Tuning a minibinder against a Toprim domain protein

The target is a Toprim domain-containing protein from Candidatus Methanosuratincola, and the sequence used here may be just one domain of it.

Target sequence: MRHKKGPKYFYEVIHNISELIEKINENSSLVLVEGENDEIALRLAKLRTPIATFCDSNLPRFEFVDRIARDYADSSVVILFDYDMEGSNAAKRMTVELEEKGVRVERGLRKKLGEILAKEGIRRIEEIPSILSKAEF

Starting binder, 65 residues: QKESNKELVSAAQFFSQFFIYKYKDLDDDELIEKFEQKLEKNKDLDEDEKKLVMKAFKAVLKARN

The predicted pose of the binder on its target:
Amino acid sequence: MRHKKGPKYFYEVIHNISELIEKINENSSLVLVEGENDEIALRLAKLRTPIATFCDSNLPRFEFVDRIARDYADSSVVILFDYDMEGSNAAKRMTVELEEKGVRVERGLRKKLGEILAKEGIRRIEEIPSILSKAEF
Amino acid sequence: QKESNKELVSAAQFFSQFFIYKYKDLDDDELIEKFEQKLEKNKDLDEDEKKLVMKAFKAVLKARN
């Protein structure tokens, strides 16, 4: 048994994630992720907002940030890098750099998603689908 | 009951996307049969809840085409 709680608890967790994803769909112009596996996980969760992947860009962070700032000035962007130490630090740096260039970085939805994932013991965006196995349909 | 069904359907829709991705080599009829077999083994959902989940799965499957 992979969980102490019944499957209906995980239905609530999955629903809460889905609601956050829908708020991102409604309120953001771009989502930034580290790599392709994160994009796959978010698309499975019904994220519709365009995604840019930092690792797949093959650009230094400075040039990646410049590209985003050019195309998304005055737009709302959500950073969904992983919540481990490296990803959190990268998200903080990229937030500062994007805001310096006039991009609005939405922090609340990233924070709320991170709280849900931490409670479930995961810290990577690509691991979100693992919660589905705990629902045991 | 209305709110618990909302959460169930939301979870079923998300799981259905994952299931279809995981078994993407199967055609629609095979996917339906496989999902039905899995759902029949489920001991936590009542028959009305299983009907809702199966309906959500079929809707997700149809929408991908």
């Amino acid at each position: 048994m992979r969980h102490k709680k019944g499957p209906k608890y995980f239905y609530e967790v999955i629903h809460n994630i889905s609601e956050l994803i829908e708020k991102i769909n409604e309120n953001s112009s771009l989502v930034l992720v580290e790599g392709e596996n994160d994009e796959i996980a978010l698309r499975l969760a019904k994220l519709r907002t365009p995604i840019a992947t930092f690792c797949d860009s093959n650009l230094p962070r400075f040039e990646f940030v410049d590209r985003i700032a050019r195309d998304y000035a005055d737009s709302s962007v959500v950073i969904l890098f992983d919540y481990d130490m490296e990803g959190s630090n990268a998200a903080k740096r990229m937030t500062v750099e994007l805001e310096e260039k006039g991009v609005r970085v939405e922090r609340g939805l990233r924070k709320k998603l991170g709280e849900i994932l931490a409670k479930e013991g995961i810290r990577r965006i690509e691991e979100i689908p693992s919660i589905l196995s705990k629902a045991e349909f | 009951q209305k709110e618990s069904n909302k959460e169930l359907v939301s979870a079923a829709q998300f799981f259905s996307q994952f299931f279809i991705y995981k078994y993407k080599d199967l055609d629609d009829d095979e996917l339906i049969e496989k999902f039905e077999q899995k759902l029949e083994k489920n001991k936590d959902l009542d028959e009305d809840e299983k009907k809702l989940v199966m309906k959500a799965f079929k809707a997700v499957l149809k929408a991908r085409n």

The site spans the target's helical stretches from Pro7 to Ser18, Ile40 to Ala45 and Ile128 to Leu132, along with the loop residues Lys46, Glu136 and Phe137. All structures and binding effects described here are computed predictions, not experimental measurements.

Each mutant is compared with the parent sequence, meaning the best design so far, and mutations always refer to the binder. The starting binder has no reliably modelled position on the target, so its contacts are unknown.

What does E7K, a charge reversal in the binder's first helix, do? The mutant is predicted to bind about as well as the parent sequence and is set aside. Its placement is still uncertain, so a positive charge here seems to solve nothing.

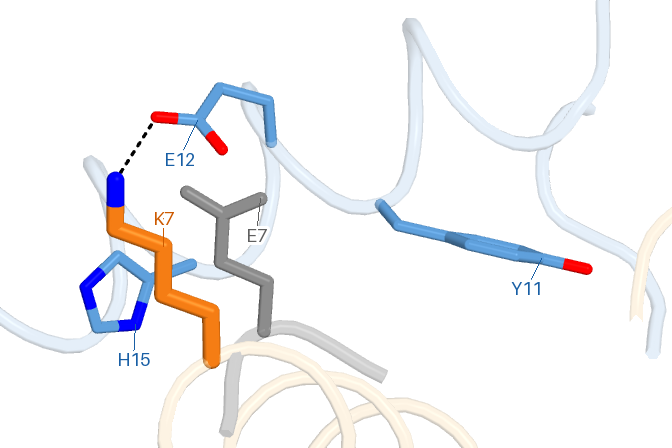
E7K is shown with target Tyr11, Glu12 and His15, with the old side chain gray, the new one orange and target residues blue, as in all the close-ups. Throughout, dashed lines are the polar contacts of just the one model drawn; the text counts only contacts that most of the models share.

How does N42V, which puts a branched hydrophobic side chain in a binder loop, fare? Predicted binding is weaker, and Asn42 stays. Neither version docks convincingly, so contacts cannot explain the result, though valine gives up an amide that often helps shape loops.

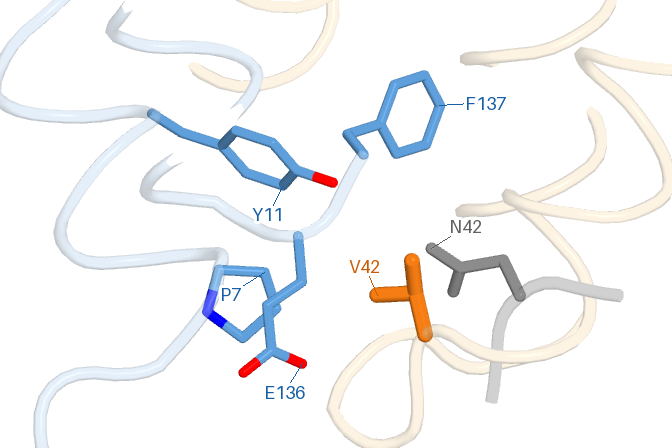
N42V is shown with target Pro7, Tyr11, Glu136 and Phe137.

What happens when L8N makes a first-helix position polar? The mutant is predicted to bind more weakly and is dropped. There is no dependable pose to inspect, but asparagine offers less hydrophobic surface than leucine and favors helices less.

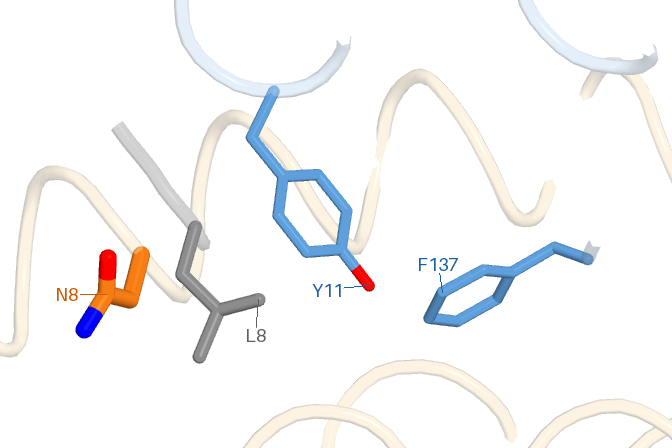
L8N is shown with target Tyr11 and Phe137.

And the opposite kind of change on that helix, S10L? Weaker binding is again predicted, so Ser10 remains. The complex is still unresolved, and one can only guess that the position prefers something small or polar.

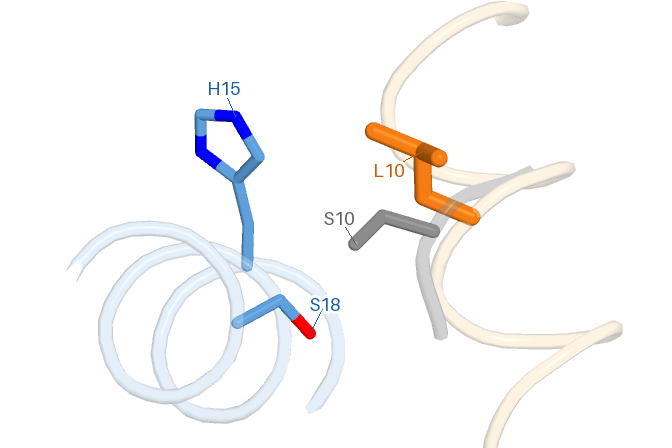
S10L is shown with target His15 and Ser18.

What about E49F, which swaps an acid for an aromatic ring in the binder's third helix? This mutant is expected to bind more weakly and is discarded. Without a trustworthy pose, the lost charge and the added bulk are both possible causes.

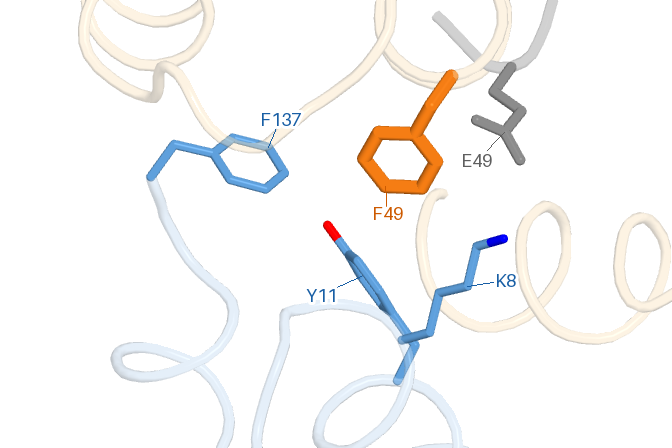
E49F is shown with target Lys8, Tyr11 and Phe137.

How does E7N, a short neutral amide in place of the first helix's glutamate, compare? It is predicted to bind more tightly and becomes the parent sequence. The binder now takes a definite position, with Asn7 against the target's Tyr11, Glu12 and His15. Removing an acid near Glu12 may help, but lysine also removes it and brings no gain, so asparagine's size or neutrality probably matters too.

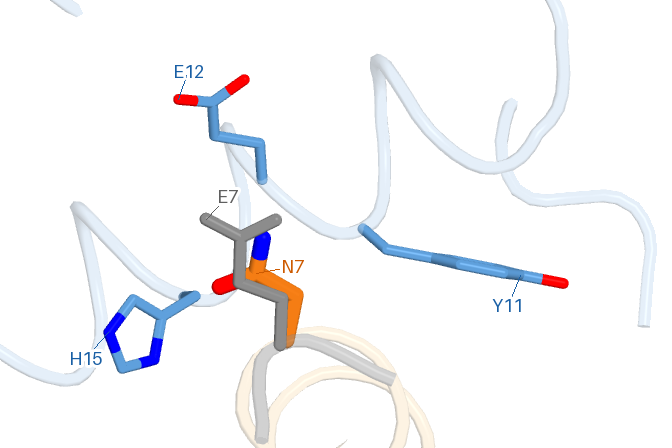
E7N is shown with target Tyr11, Glu12 and His15.

In this pose, the binder's Glu49 forms a salt bridge with the target's Lys8. What follows from E49Q, which keeps the shape and removes the charge? Predicted binding weakens, and the mutation is rejected. The pose becomes uncertain again. Since both glutamine and phenylalanine fall short here, the negative charge is the likely asset.

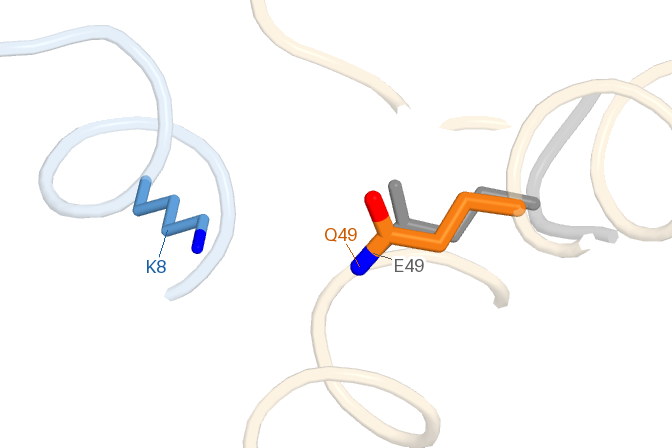
E49Q is shown with target Lys8.

The binder's Ala11 nestles against the target's Tyr11, Ile14 and Phe137. What is the effect of A11T? The mutant is predicted to bind much more weakly, so alanine stays. No reliable pose survives, which suggests that a branched, partly polar side chain cannot fit this close hydrophobic contact.

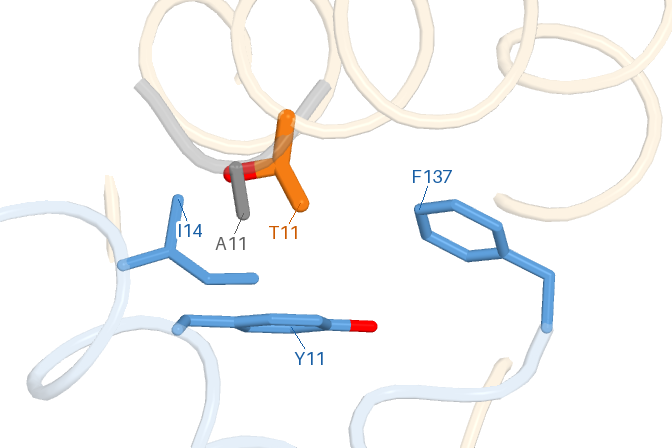
A11T is shown with target Tyr11, Ile14 and Phe137.

Farther along the first helix, Gln17 rests on the target's Leu44. What comes of shortening it by one carbon with Q17N? Much tighter binding is predicted, and this mutant becomes the parent sequence. Asn17 keeps the packing and adds a hydrogen bond to the backbone of Leu44, probably because the shorter side chain holds its amide at the right distance. Elsewhere, the binder's Phe14 reaches target Pro129, while its Asn42 stops packing on target Phe137.

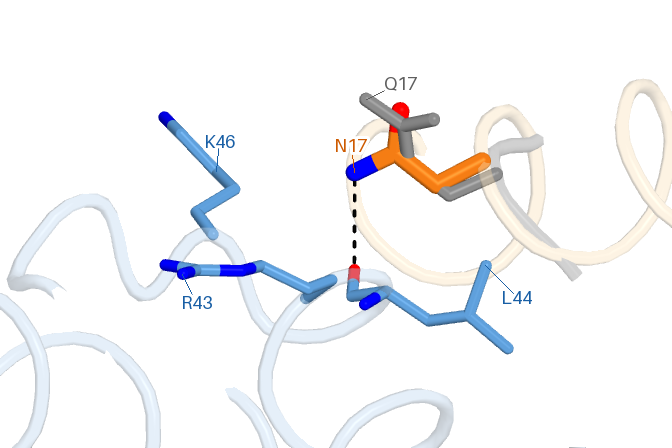
Q17N is shown with target Arg43, Leu44 and Lys46.

With Asn17 in place, the binder's Glu49 still pairs with target Lys8. How does E49Q behave in this background? The mutant is predicted to bind far more weakly and is not kept. The pose again loses definition, strengthening the inference that the charge helps position the binder.

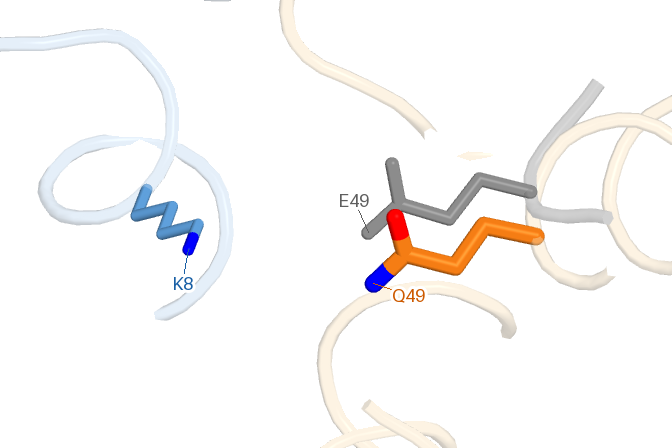
E49Q, in the design carrying Asn17, is shown with target Lys8.

Phe15, in the binder's first helix, lies against the target's Leu132 and Phe137. What does the flexible side chain of F15M do there? Predicted binding is much weaker, so Phe15 is retained. Methionine keeps both partners and also touches target Tyr11 and Ala135, and the binder's Phe35 meets Phe137. However, binder Asn7 leaves Tyr11, and Asn42 loses its hydrogen bond to the target's Glu136 backbone. The rigid ring may hold the interface in register in a way that extra contacts cannot replace.

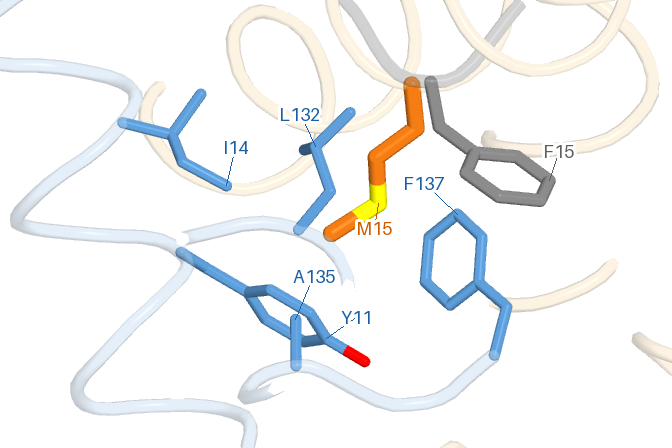
F15M is shown with target Tyr11, Ile14, Leu132, Ala135 and Phe137.

In the parent sequence, the loop residue Asn42 hydrogen-bonds to the backbone of target Glu136. What happens with N42T, another small polar residue? The mutant is expected to bind much more weakly and is dropped. It cannot be placed with confidence. Threonine can form hydrogen bonds, but like valine it branches near the backbone and may have the wrong reach or shape.

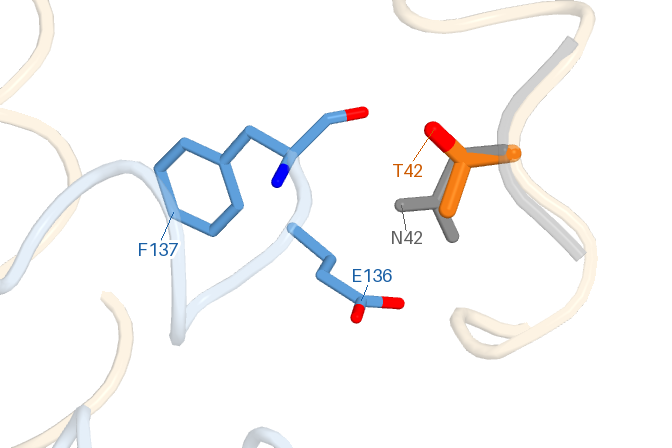
N42T is laid onto the parent sequence's pose, with target Glu136 and Phe137.

The binder's Tyr21, in the first helix, covers the target's Ile40 and Leu44. How does Y21D fare? Far weaker binding is predicted, and tyrosine stays. Aspartate only grazes Leu44, and the binder seems to shift: Phe14 leaves target Leu44 and Ile128, and Gln13 loses its hydrogen bond to target Lys46. New contacts with the target's Glu136 and Phe137 do not compensate. A short, charged side chain is probably a poor cover for this hydrophobic patch.

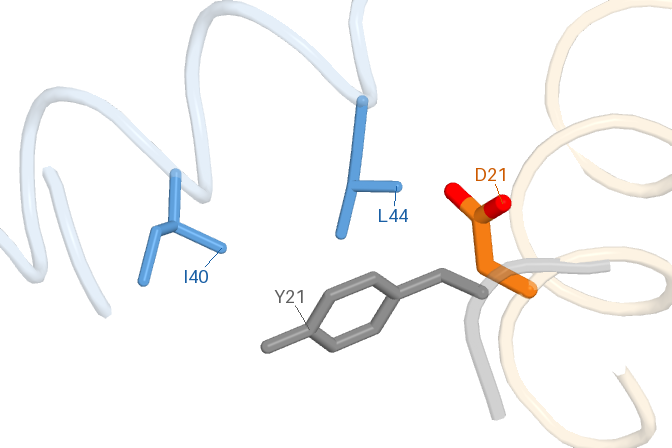
Y21D is shown with target Ile40 and Leu44.

What if N42F puts a large ring where the binder's Asn42 bonds to the target's Glu136 backbone? This mutant is predicted to bind much more weakly and is rejected. Its position on the target is unclear. Valine, threonine and phenylalanine all lack asparagine's amide, which points to that group's bonding geometry as what the loop needs.

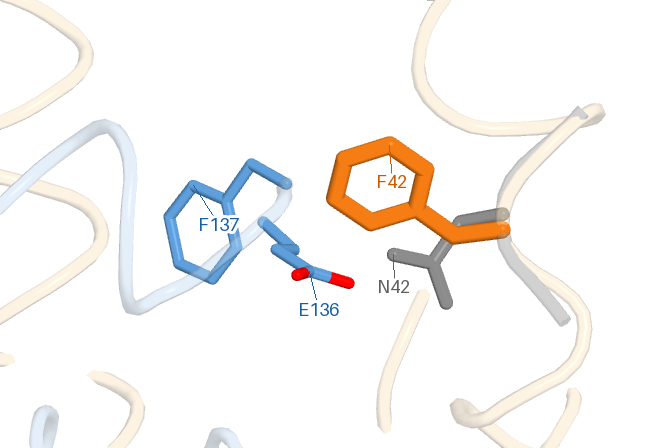
N42F is laid onto the parent sequence's pose, with target Glu136 and Phe137.

In the same loop, the binder's Asp44 touches target Pro7 and sits near the like charge of target Glu136. What does D44Y bring? The mutant is predicted to bind more tightly and takes over as the parent sequence. Tyr44 keeps the Pro7 contact and both packs against and hydrogen-bonds to Glu136. Relief of charge repulsion and added packing may each contribute.

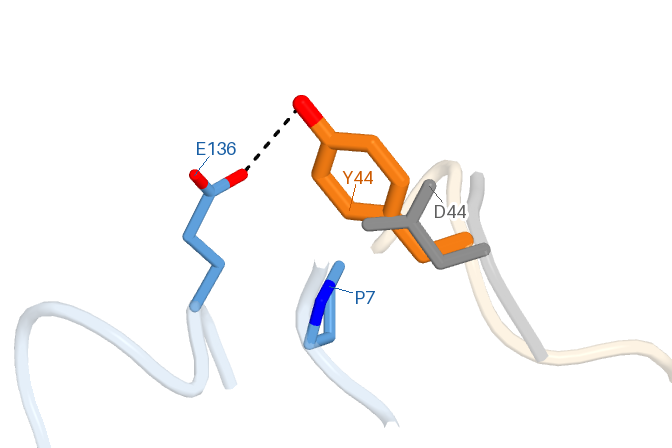
D44Y is shown with target Pro7 and Glu136.

Lys55, in the binder's third helix, has no consistent contact with the target. Does K55R matter? Predicted binding is essentially unchanged, and the parent sequence stands. Arginine finds no lasting partner either, as might be expected of a conservative swap away from the interface.

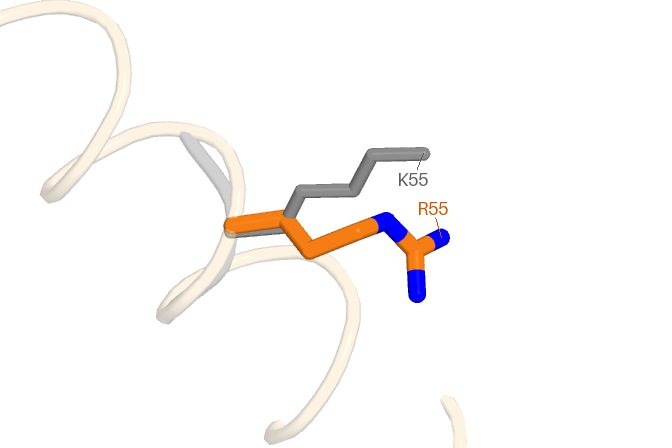
K55R is shown with no target residue close enough to draw.

The binder's Phe14 sits among the target's Ile14, Leu44, Ala45, Ile128, Pro129 and Leu132. What is the result of F14L? The mutant is predicted to bind about equally well and is not adopted. Leucine keeps Ile14, Ala45 and Leu132 and trades the others for Ser18 and Lys46. Binder Phe15 moves from Leu132 to target Ser133 and Ala135, binder Phe18 also reaches Ser133, and Tyr44 leaves Glu136. The interface appears able to resettle around a smaller hydrophobic residue here.

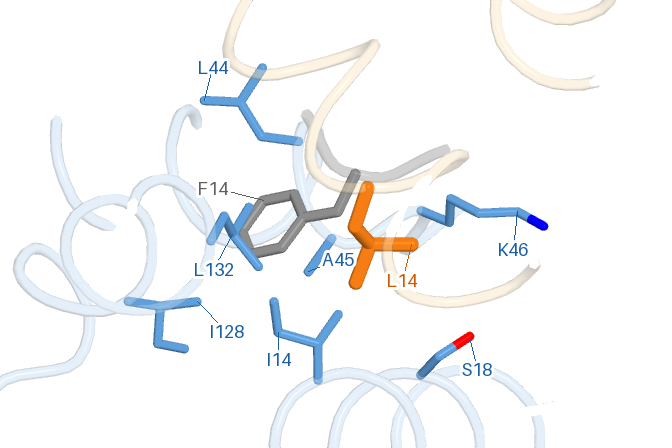
F14L is shown with target Ile14, Ser18, Leu44, Ala45, Lys46, Ile128 and Leu132.

Next door, the binder's Gln13 hydrogen-bonds to target Lys46. What changes when Q13E adds a negative charge? Predicted binding stays about level, so glutamine remains. Glu13 forms a salt bridge with Lys46, while binder Tyr44 moves from Glu136 to the target's Lys8 and Tyr11. A salt bridge may be worth little more than the hydrogen bond it replaces, since charged groups pay more to shed water.

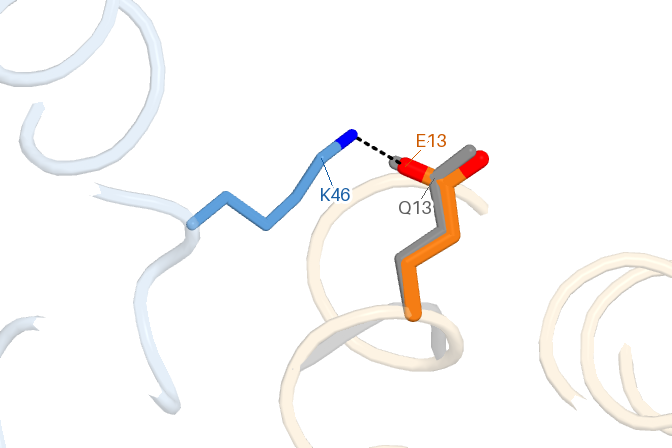
Q13E is shown with target Lys46.

Ser4, near the start of the binder's first helix, makes no steady contact with the target. What does S4E do? The mutant is predicted to bind much like the parent sequence and is set aside. Glutamate only brushes target Lys8, probably too loosely to count.

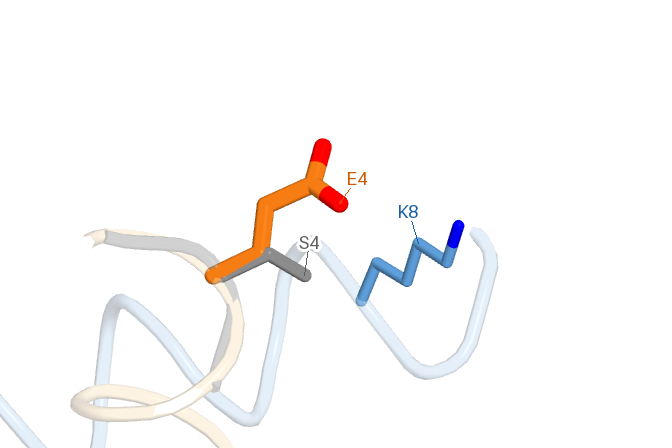
S4E is shown with target Lys8.

The best design overall carries E7N, Q17N and D44Y. It has a confidently modelled interface and is predicted to bind far more tightly than the starting binder.

Final sequence: QKESNKNLVSAAQFFSNFFIYKYKDLDDDELIEKFEQKLEKNKYLDEDEKKLVMKAFKAVLKARN

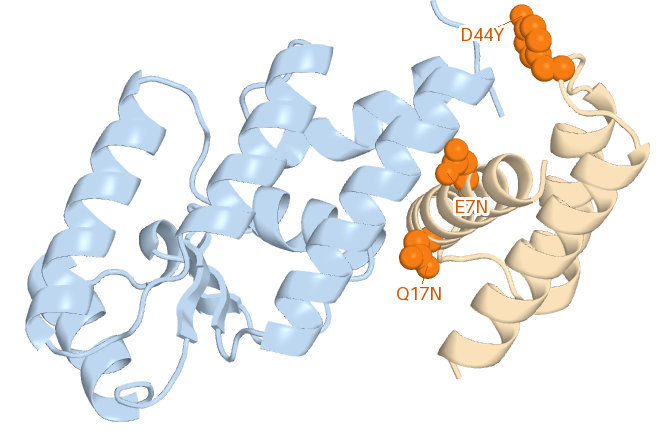
The whole final complex is shown with the target pale blue, the binder pale orange and the side chains that differ from the start as orange spheres.

The predictions favor a binder whose first helix lays closely fitted hydrophobic side chains along the target. Position 11 suits a small alanine against target Tyr11, Ile14 and Phe137. Aromatic rings suit position 15, on target Leu132 and Phe137, and position 21, on target Ile40 and Leu44. Position 14 accepts phenylalanine or leucine, and in the final model the binder's Leu8 and Phe18 extend this hydrophobic face.

Around that face, the predictions favor short amides: binder Asn7 beside target Glu12 and His15, Asn17 bonded to the target's Leu44 backbone, and Asn42 bonded to the backbone of target Glu136 and Phe137. Binder Ser10 hydrogen-bonds to His15. Tyrosine is preferred to aspartate at binder position 44, near Glu136. Glutamate is preferred at position 49, although its salt bridge to target Lys8 is not among the final model's contacts. Binder positions 4, 13 and 55 tolerate the changes tried.

The predictions argue against putting acids beside the target's Glu12 or Glu136, enlarging the binder's Ser10 or Ala11, making Leu8 polar, neutralizing Glu49, or giving up the amide of Asn42 or the rings of Phe15 and Tyr21.